# A nanobody against a Streptomyces secreted protein

The target was a secreted protein from Streptomyces: MPKFTAGRAVAAAAAAFGLVIAAQGTAPAAPKPIEATFGGHGEWNPDPYGGIPGDSIRACDTTADGWGIEVKLDIGRDGTWDRTASTRGHDSPYCSPWKSGNIKEGTPVSIQVANVSGGVAYPKGSLLLSHA

The starting nanobody, numbered sequentially rather than by an antibody scheme: EVKLVESGGGLVQPGGSLRLSCAASGRISSFDFMGWYRQTPGKQRDLVAGILDGGITPYGDSVKGRFTISRDNTKNTVYLQMNSLKPEDTAVYYCAAVIYDDEVLAPIRYWGQGTQVTVSS

Structure prediction before any mutation:
Amino acid sequence: MPKFTAGRAVAAAAAAFGLVIAAQGTAPAAPKPIEATFGGHGEWNPDPYGGIPGDSIRACDTTADGWGIEVKLDIGRDGTWDRTASTRGHDSPYCSPWKSGNIKEGTPVSIQVANVSGGVAYPKGSLLLSHA
Amino acid sequence: EVKLVESGGGLVQPGGSLRLSCAASGRISSFDFMGWYRQTPGKQRDLVAGILDGGITPYGDSVKGRFTISRDNTKNTVYLQMNSLKPEDTAVYYCAAVIYDDEVLAPIRYWGQGTQVTVSS
């Protein structure tokens, strides 16, 4: 089952709510997965959902390969990373705690998911442009 | 429209070797990532080995030192040489390729159909 569409588990949830995407115009969305180039993904949760605070990021590493996942958040898209979630120092599989903090509603953000190992980062991966 | 075609799977005794190949066809001159994943029933796919644009080659810890990934850039083909095979290496092996799409600012991920590798006496 390809993990990169989150679609098998999300398809089951999307199949359970498959009709629902068309019917739920403003309902709160589950955290958004952001695939890394390999071996994991990040998540972005703009609004509170299921006990997860809003404005939160998380990194998830799915493969024991000596590489981890880092998720970085740029608040205001000013070129400075303001918040980082990381799987460094943990064996796969592992998801970091949610990294939270209130951001003024509507603030533009960008979220980058990178593969990391030691001092090396491979940042050519998913970039999500979103709002808090 | 990219297609990935795997070959080289099969049945082999413990300690044996296999070489998988994955040929990409379509109008793609290069990939940001090509590699191999494997999956056993009831588990998610795990990265076995990959080649990144720029030549970095991540390996899964359980195969490092036994498996070698290589790439023929002239054919858009990636190979996985699997030596010292163990029963634990039994899985369906999937070729994967990624290209970053500058229009949508997101990776496009392609999968092969998978090839079975079985290591048993």

All structures and binding outcomes here were computed, and none was checked by experiment.

## CDR3 near the target's K124 and T37

With Y100Q, predicted binding to the target stayed about level. The binder's Y100 had rested against target K124, and glutamine kept that contact and reached G125 in a shifted pose. The ring seemed dispensable in this setting, but the starting design remained the current lead.

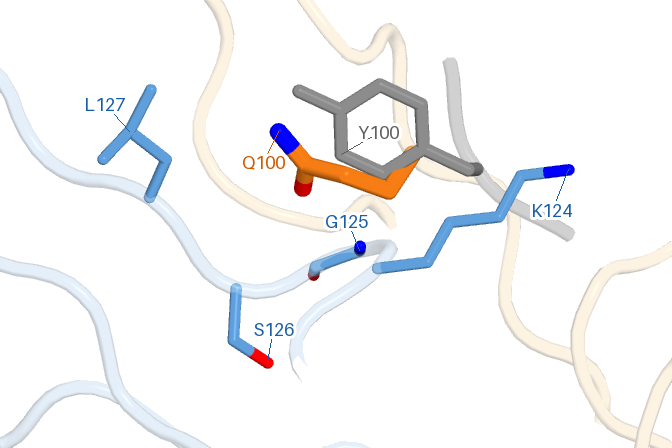
Y100Q beside target K124, G125, S126 and L127, with the old side chain gray, the new one orange and target residues blue. Dashes in these pictures mark polar contacts in a single prediction; a bond that most other predictions lack is treated as absent in the text.

The R109E mutation compromised predicted affinity. This CDR3 arginine had hydrogen-bonded to the backbone of target A36 and T37, and the variant could not be placed reliably. Glutamate reverses the charge and cannot donate hydrogen bonds as arginine does, which probably explained the loss.

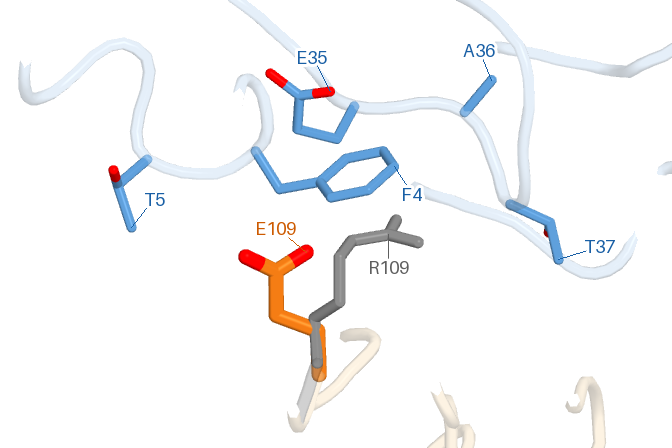
R109E, laid onto the earlier design's pose, near target E35, A36 and T37.

## CDR2 and CDR3 around the target's T37 and F38

The L52F+P107L variant's modelled grip was tighter than before, and it became the current lead. In CDR2, F52 kept leucine's contacts with target F38 and Y122 and added T37. In CDR3, where proline had leaned on target S126, L107 only grazed E35, A36, T37 and S126. As the pose moved, binder D32 lost its backbone hydrogen bond to target Y122, and framework L47 left target T63 and D65. A phenyl ring plausibly suited its aromatic neighbours, but the gain could not be assigned to either mutation alone.

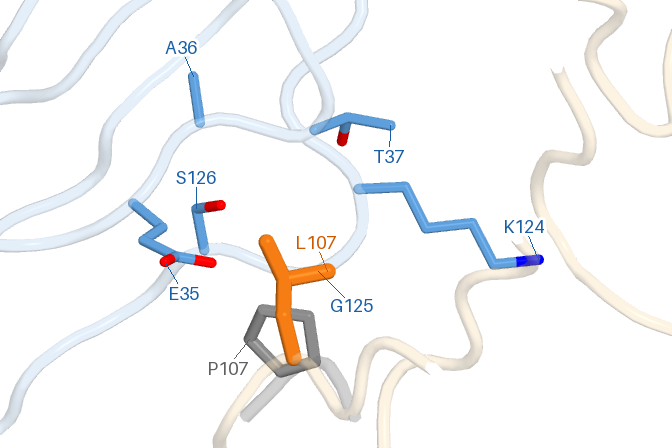
P107L with target E35, A36, T37 and S126.

Predicted affinity for the F52Q variant went down. Glutamine stayed against target Y122 but gave up T37 and F38, and binder L47 returned to target D65 in the altered pose. A polar amide was probably a poor substitute for a ring on this largely aromatic patch.

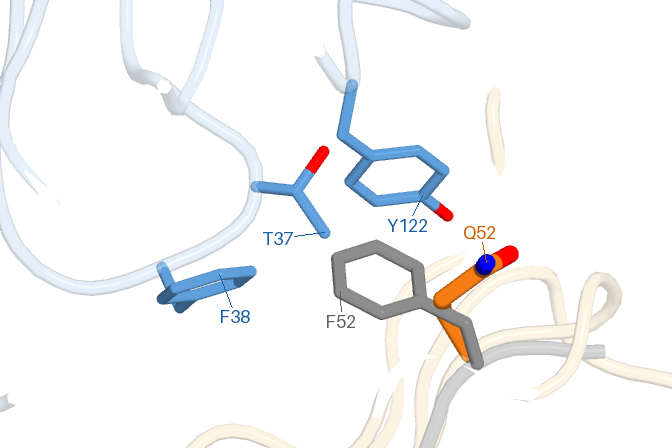
F52Q with target T37, F38 and Y122.

For L107N, the model gave severely impaired binding and no dependable pose. The leucine had only brushed target E35, A36, T37 and S126, so its contacts hardly explained a loss this large. It may have supplied nonpolar cover or helped shape CDR3.

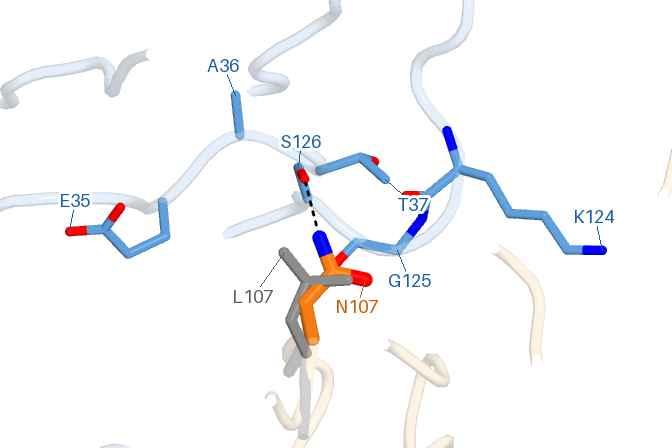
L107N with target E35, A36, T37 and S126.

## CDR3 along the target's L127 strand

With L105G, predicted binding rose, and the mutation was carried into the current lead. The binder's leucine had lain against target L129. Without it the pose shifted, and main-chain hydrogen bonds formed from binder G105 to target L128 and from binder A106 to target L127. Glycine's small size and flexibility probably let the loop approach closely enough to pair with the strand.

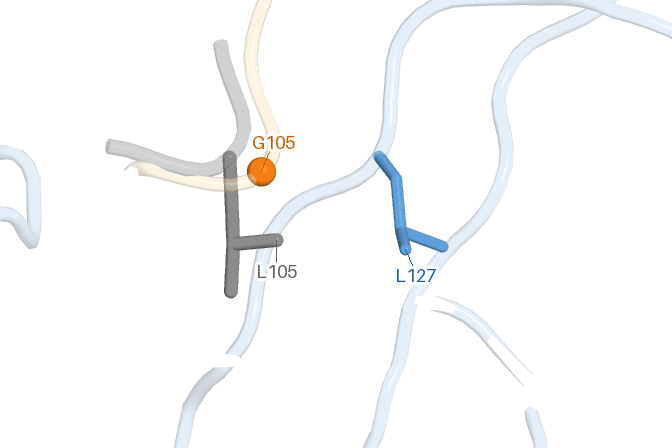
L105G near target L127, with the old binder laid onto the new pose.

## CDR2 at the target's F38 and W67

The P58I+D102P mutations severely compromised predicted affinity. P58 in CDR2 had sat against target F38 and W67, while D102 in CDR3 had made only glancing contact with target K3. The variant found no convincing placement, and this pairing could not show which change was responsible.

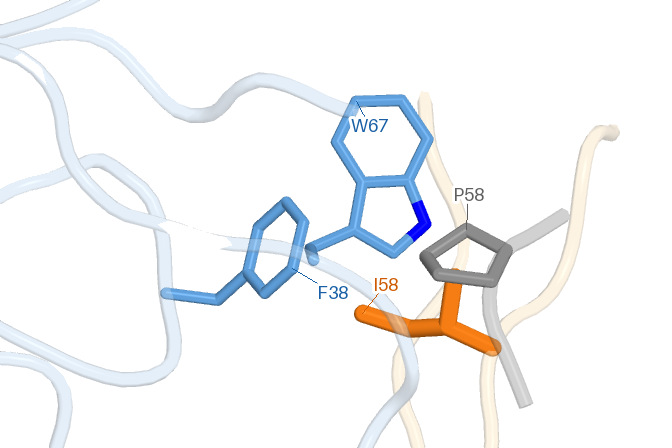
P58I, from P58I+D102P, with target F38 and W67.

With P58I alone, the computed grip was far looser than the current lead's, so this mutation was sufficient for a large loss. Isoleucine still met target F38 and W67, and binder L47 gained target T63. However, binder D61 left target D65, and CDR3 lost its main-chain bonds to target L127 and L128. Proline's compact, rigid ring may have seated the nanobody in a way that a branched side chain could not.

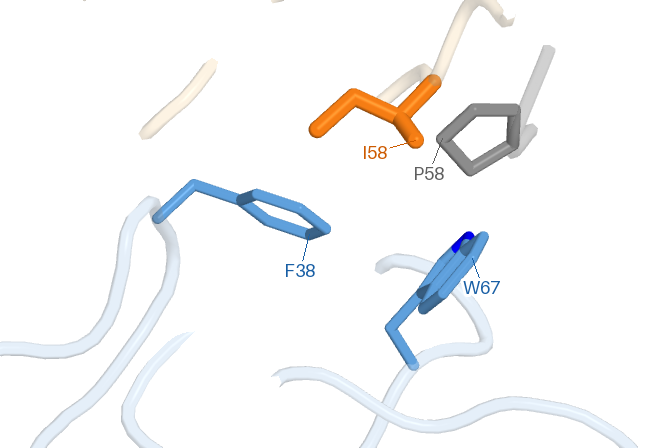
P58I alone with target F38 and W67.

## CDR1 and CDR3 facing the target's T37

Predicted affinity for the F33Y+Y100R variant went down sharply. In CDR1, Y33 touched target T37 and F38 just as phenylalanine had. In the current lead, binder Y100 hydrogen-bonded to target T37 and lay against K124 and G125; arginine kept K124 and bonded to the G125 backbone, but lost T37. The pose moved, bringing binder L47 onto target T63 and undoing CDR3's strand pairing. A positive charge beside lysine may have hurt, though neither mutation was tested alone.

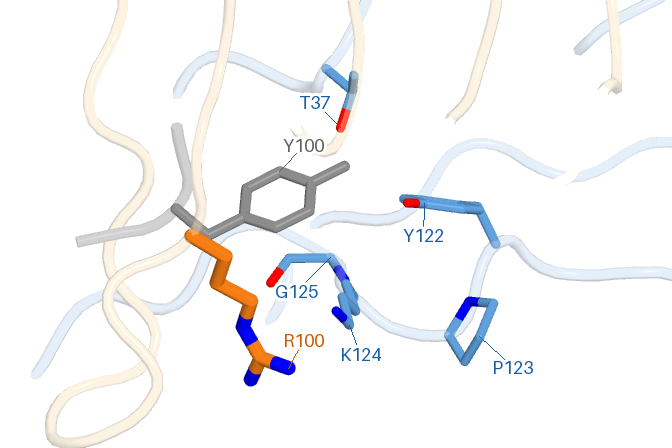
Y100R with target T37, Y122, K124 and G125.

For Y100F, the model gave impaired binding. The ring stayed on target K124 and G125 and also reached Y122, but the hydrogen bond to T37 vanished, as did the bond between binder G105 and target L128. Since only a hydroxyl had been removed, its link to T37 seemed to matter. The starting design lacked that link, perhaps explaining why glutamine had been tolerated there.

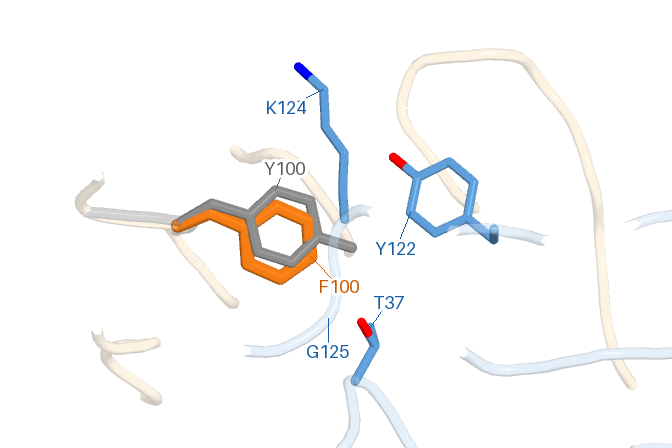
Y100F with target T37, Y122, K124 and G125.

## CDR3 from the target's N-terminus to its L129

With E103W+R109Y, predicted binding dropped steeply, and the model settled on no trustworthy pose. Binder E103 had contacted target T5, including through a backbone hydrogen bond. Binder R109 had formed a salt bridge with target E35 alongside its bonds to the A36 and T37 backbone. Losing arginine was a plausible cause, given R109E, but the bulky tryptophan could also have contributed.

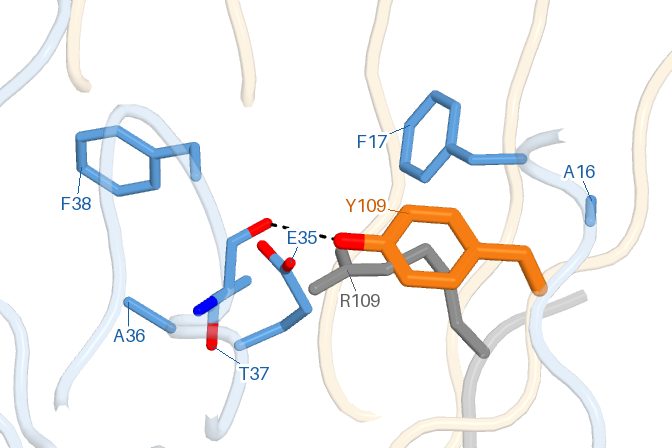
R109Y with target E35, A36, T37 and F38.

The V104T mutation boosted predicted affinity and joined the current lead. Valine had made no persistent contact, and threonine only skimmed target L127 and L129. The main-chain bonds from binder G105 to target L128 and from binder A106 to target L127 disappeared, with G105 pairing with L127 instead. These contacts did not clearly explain the gain; a polar residue of similar size may simply have suited the loop better.

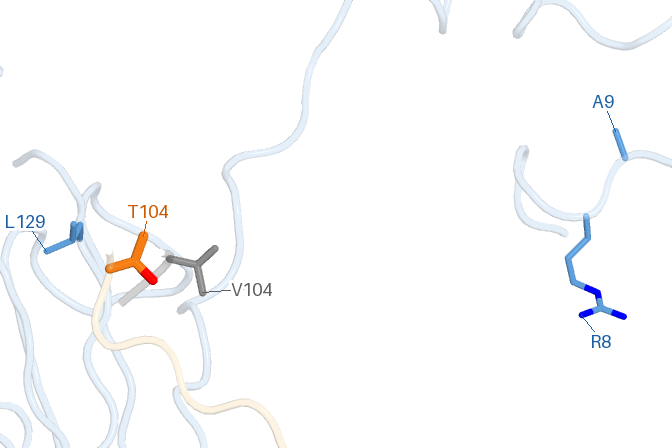
V104T with target R8, A9 and L129.

The I28L+A106L variant's predicted grip was far looser than before. Binder residue 28, in CDR1, had no lasting contact in either form, and residue 106 remained in light contact with target L127. The contacts thus left the loss unexplained, although either mutation could have disturbed its loop's shape.

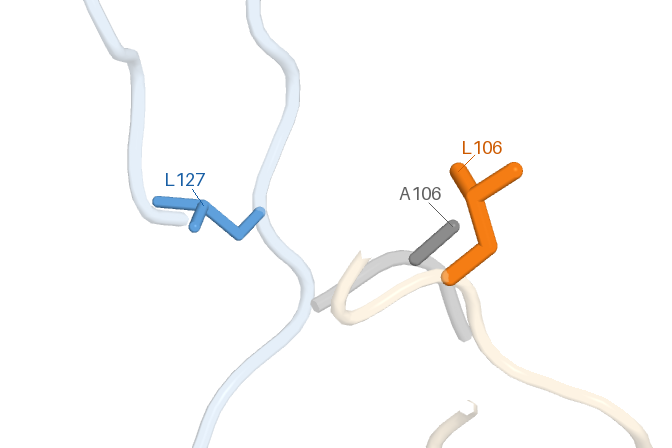
A106L beside target L127.

## CDR1 and CDR3 between the target's F38 and K124

Predicted affinity for the Y100N variant fell a long way. Asparagine still touched target K124 but lost G125 and the hydrogen bond to T37, while binder I56 came off target Y122. New interactions with K124, packing by binder D32 and a salt bridge from binder D102, did not compensate. Asparagine was probably too short to span the gap that tyrosine had bridged.

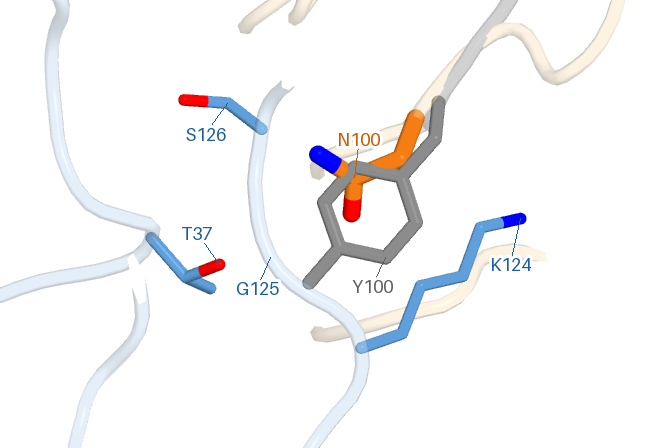
Y100N with target T37, K124, G125 and S126.

For F33A, the model gave weaker binding. Alanine retained target F38 but no longer reached T37. Binder L47 picked up target T63 and binder F52 picked up target N115, yet these apparently could not replace the surface that the CDR1 ring had covered.

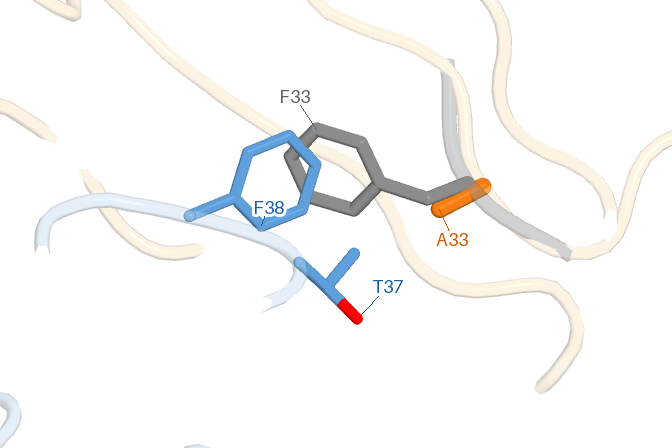
F33A with target T37 and F38, the old binder laid onto the new pose.

With D32W+Y100H, predicted binding dropped heavily. In CDR1, tryptophan traded aspartate's salt bridge with target K124 for a hydrogen bond to T37 and packing along Y122, P123 and K124. Binder H100 kept target K124 and bonded to the G125 backbone but lost T37, and binder R109 lost its salt bridge with target E35. The added packing seemed a poor exchange for the charge pairs and the tyrosine, though the mutations' effects could not be separated.

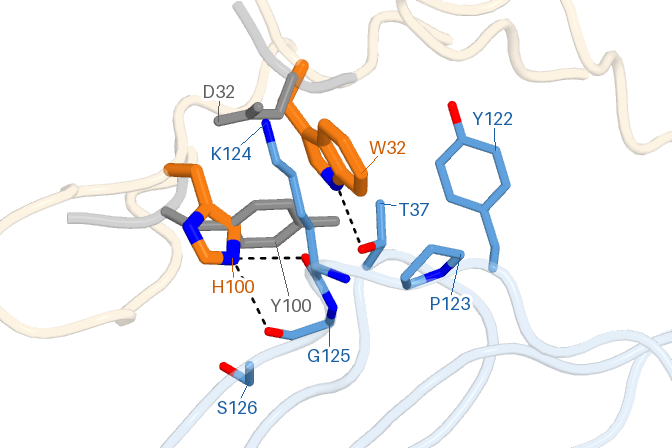
D32W+Y100H with target T37, Y122, P123, K124 and G125.

The F33M mutation compromised predicted affinity. Methionine preserved the contacts with target T37 and F38, but binder D53 lost its hydrogen bond to target Y122. Taken with F33A, this suggested that a flat, rigid ring offered something that nonpolar character alone did not.

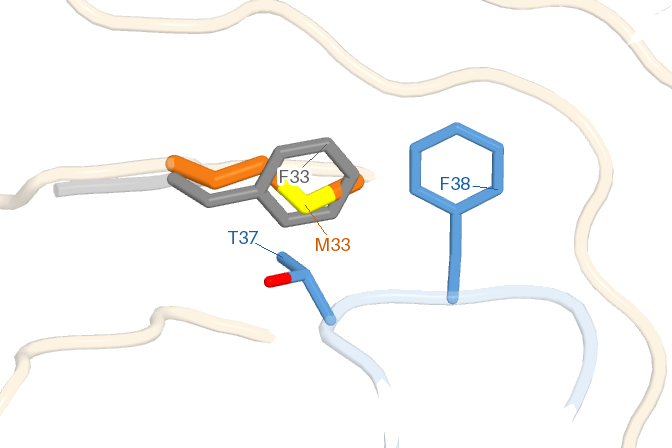
F33M with target T37 and F38.

## The interface as a whole

The best design carried L52F+V104T+L105G+P107L. It was predicted to bind far better than the starting nanobody, with moderate confidence in the modelled interface.

Its sequence: EVKLVESGGGLVQPGGSLRLSCAASGRISSFDFMGWYRQTPGKQRDLVAGIFDGGITPYGDSVKGRFTISRDNTKNTVYLQMNSLKPEDTAVYYCAAVIYDDETGALIRYWGQGTQVTVSS

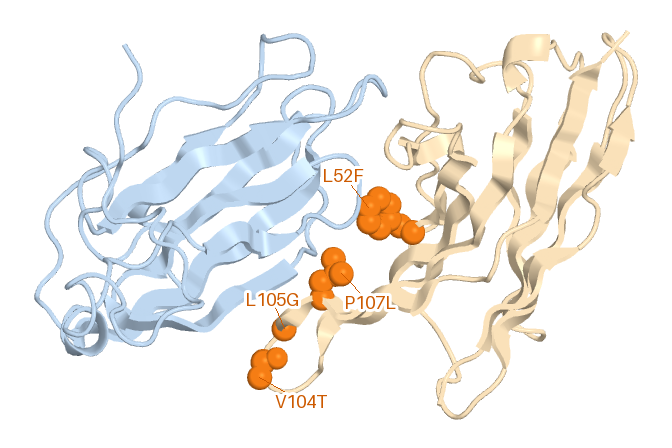
The whole final complex, with the target pale blue, the binder pale orange and side chains that differ from the start as orange spheres.

The predictions favored a nonpolar core over target F38, W67 and Y122, built from the binder's phenylalanines at 33 and 52 and proline at 58, supported by L47 and I56. Around it they favored specific polar partners: binder R109 for target E35 and the A36 and T37 backbone, and binder Y100, with its ring on target K124 and its hydroxyl at T37. The binder's acidic D32 and D53 also paired with target K124, though neither was tested alone. Near the target's L127 strand, the preferred CDR3 had threonine at 104, glycine at 105 for main-chain pairing, and leucine at 107.

The changes to avoid in the binder were polar amides at 52 or 107, isoleucine at 58, a reversed charge at 109, loss of the ring at 33, and replacement of Y100 once it bonded to target T37. Extra bulk was no dependable route to stronger predicted binding, and beside the strand it was removing a side chain that helped.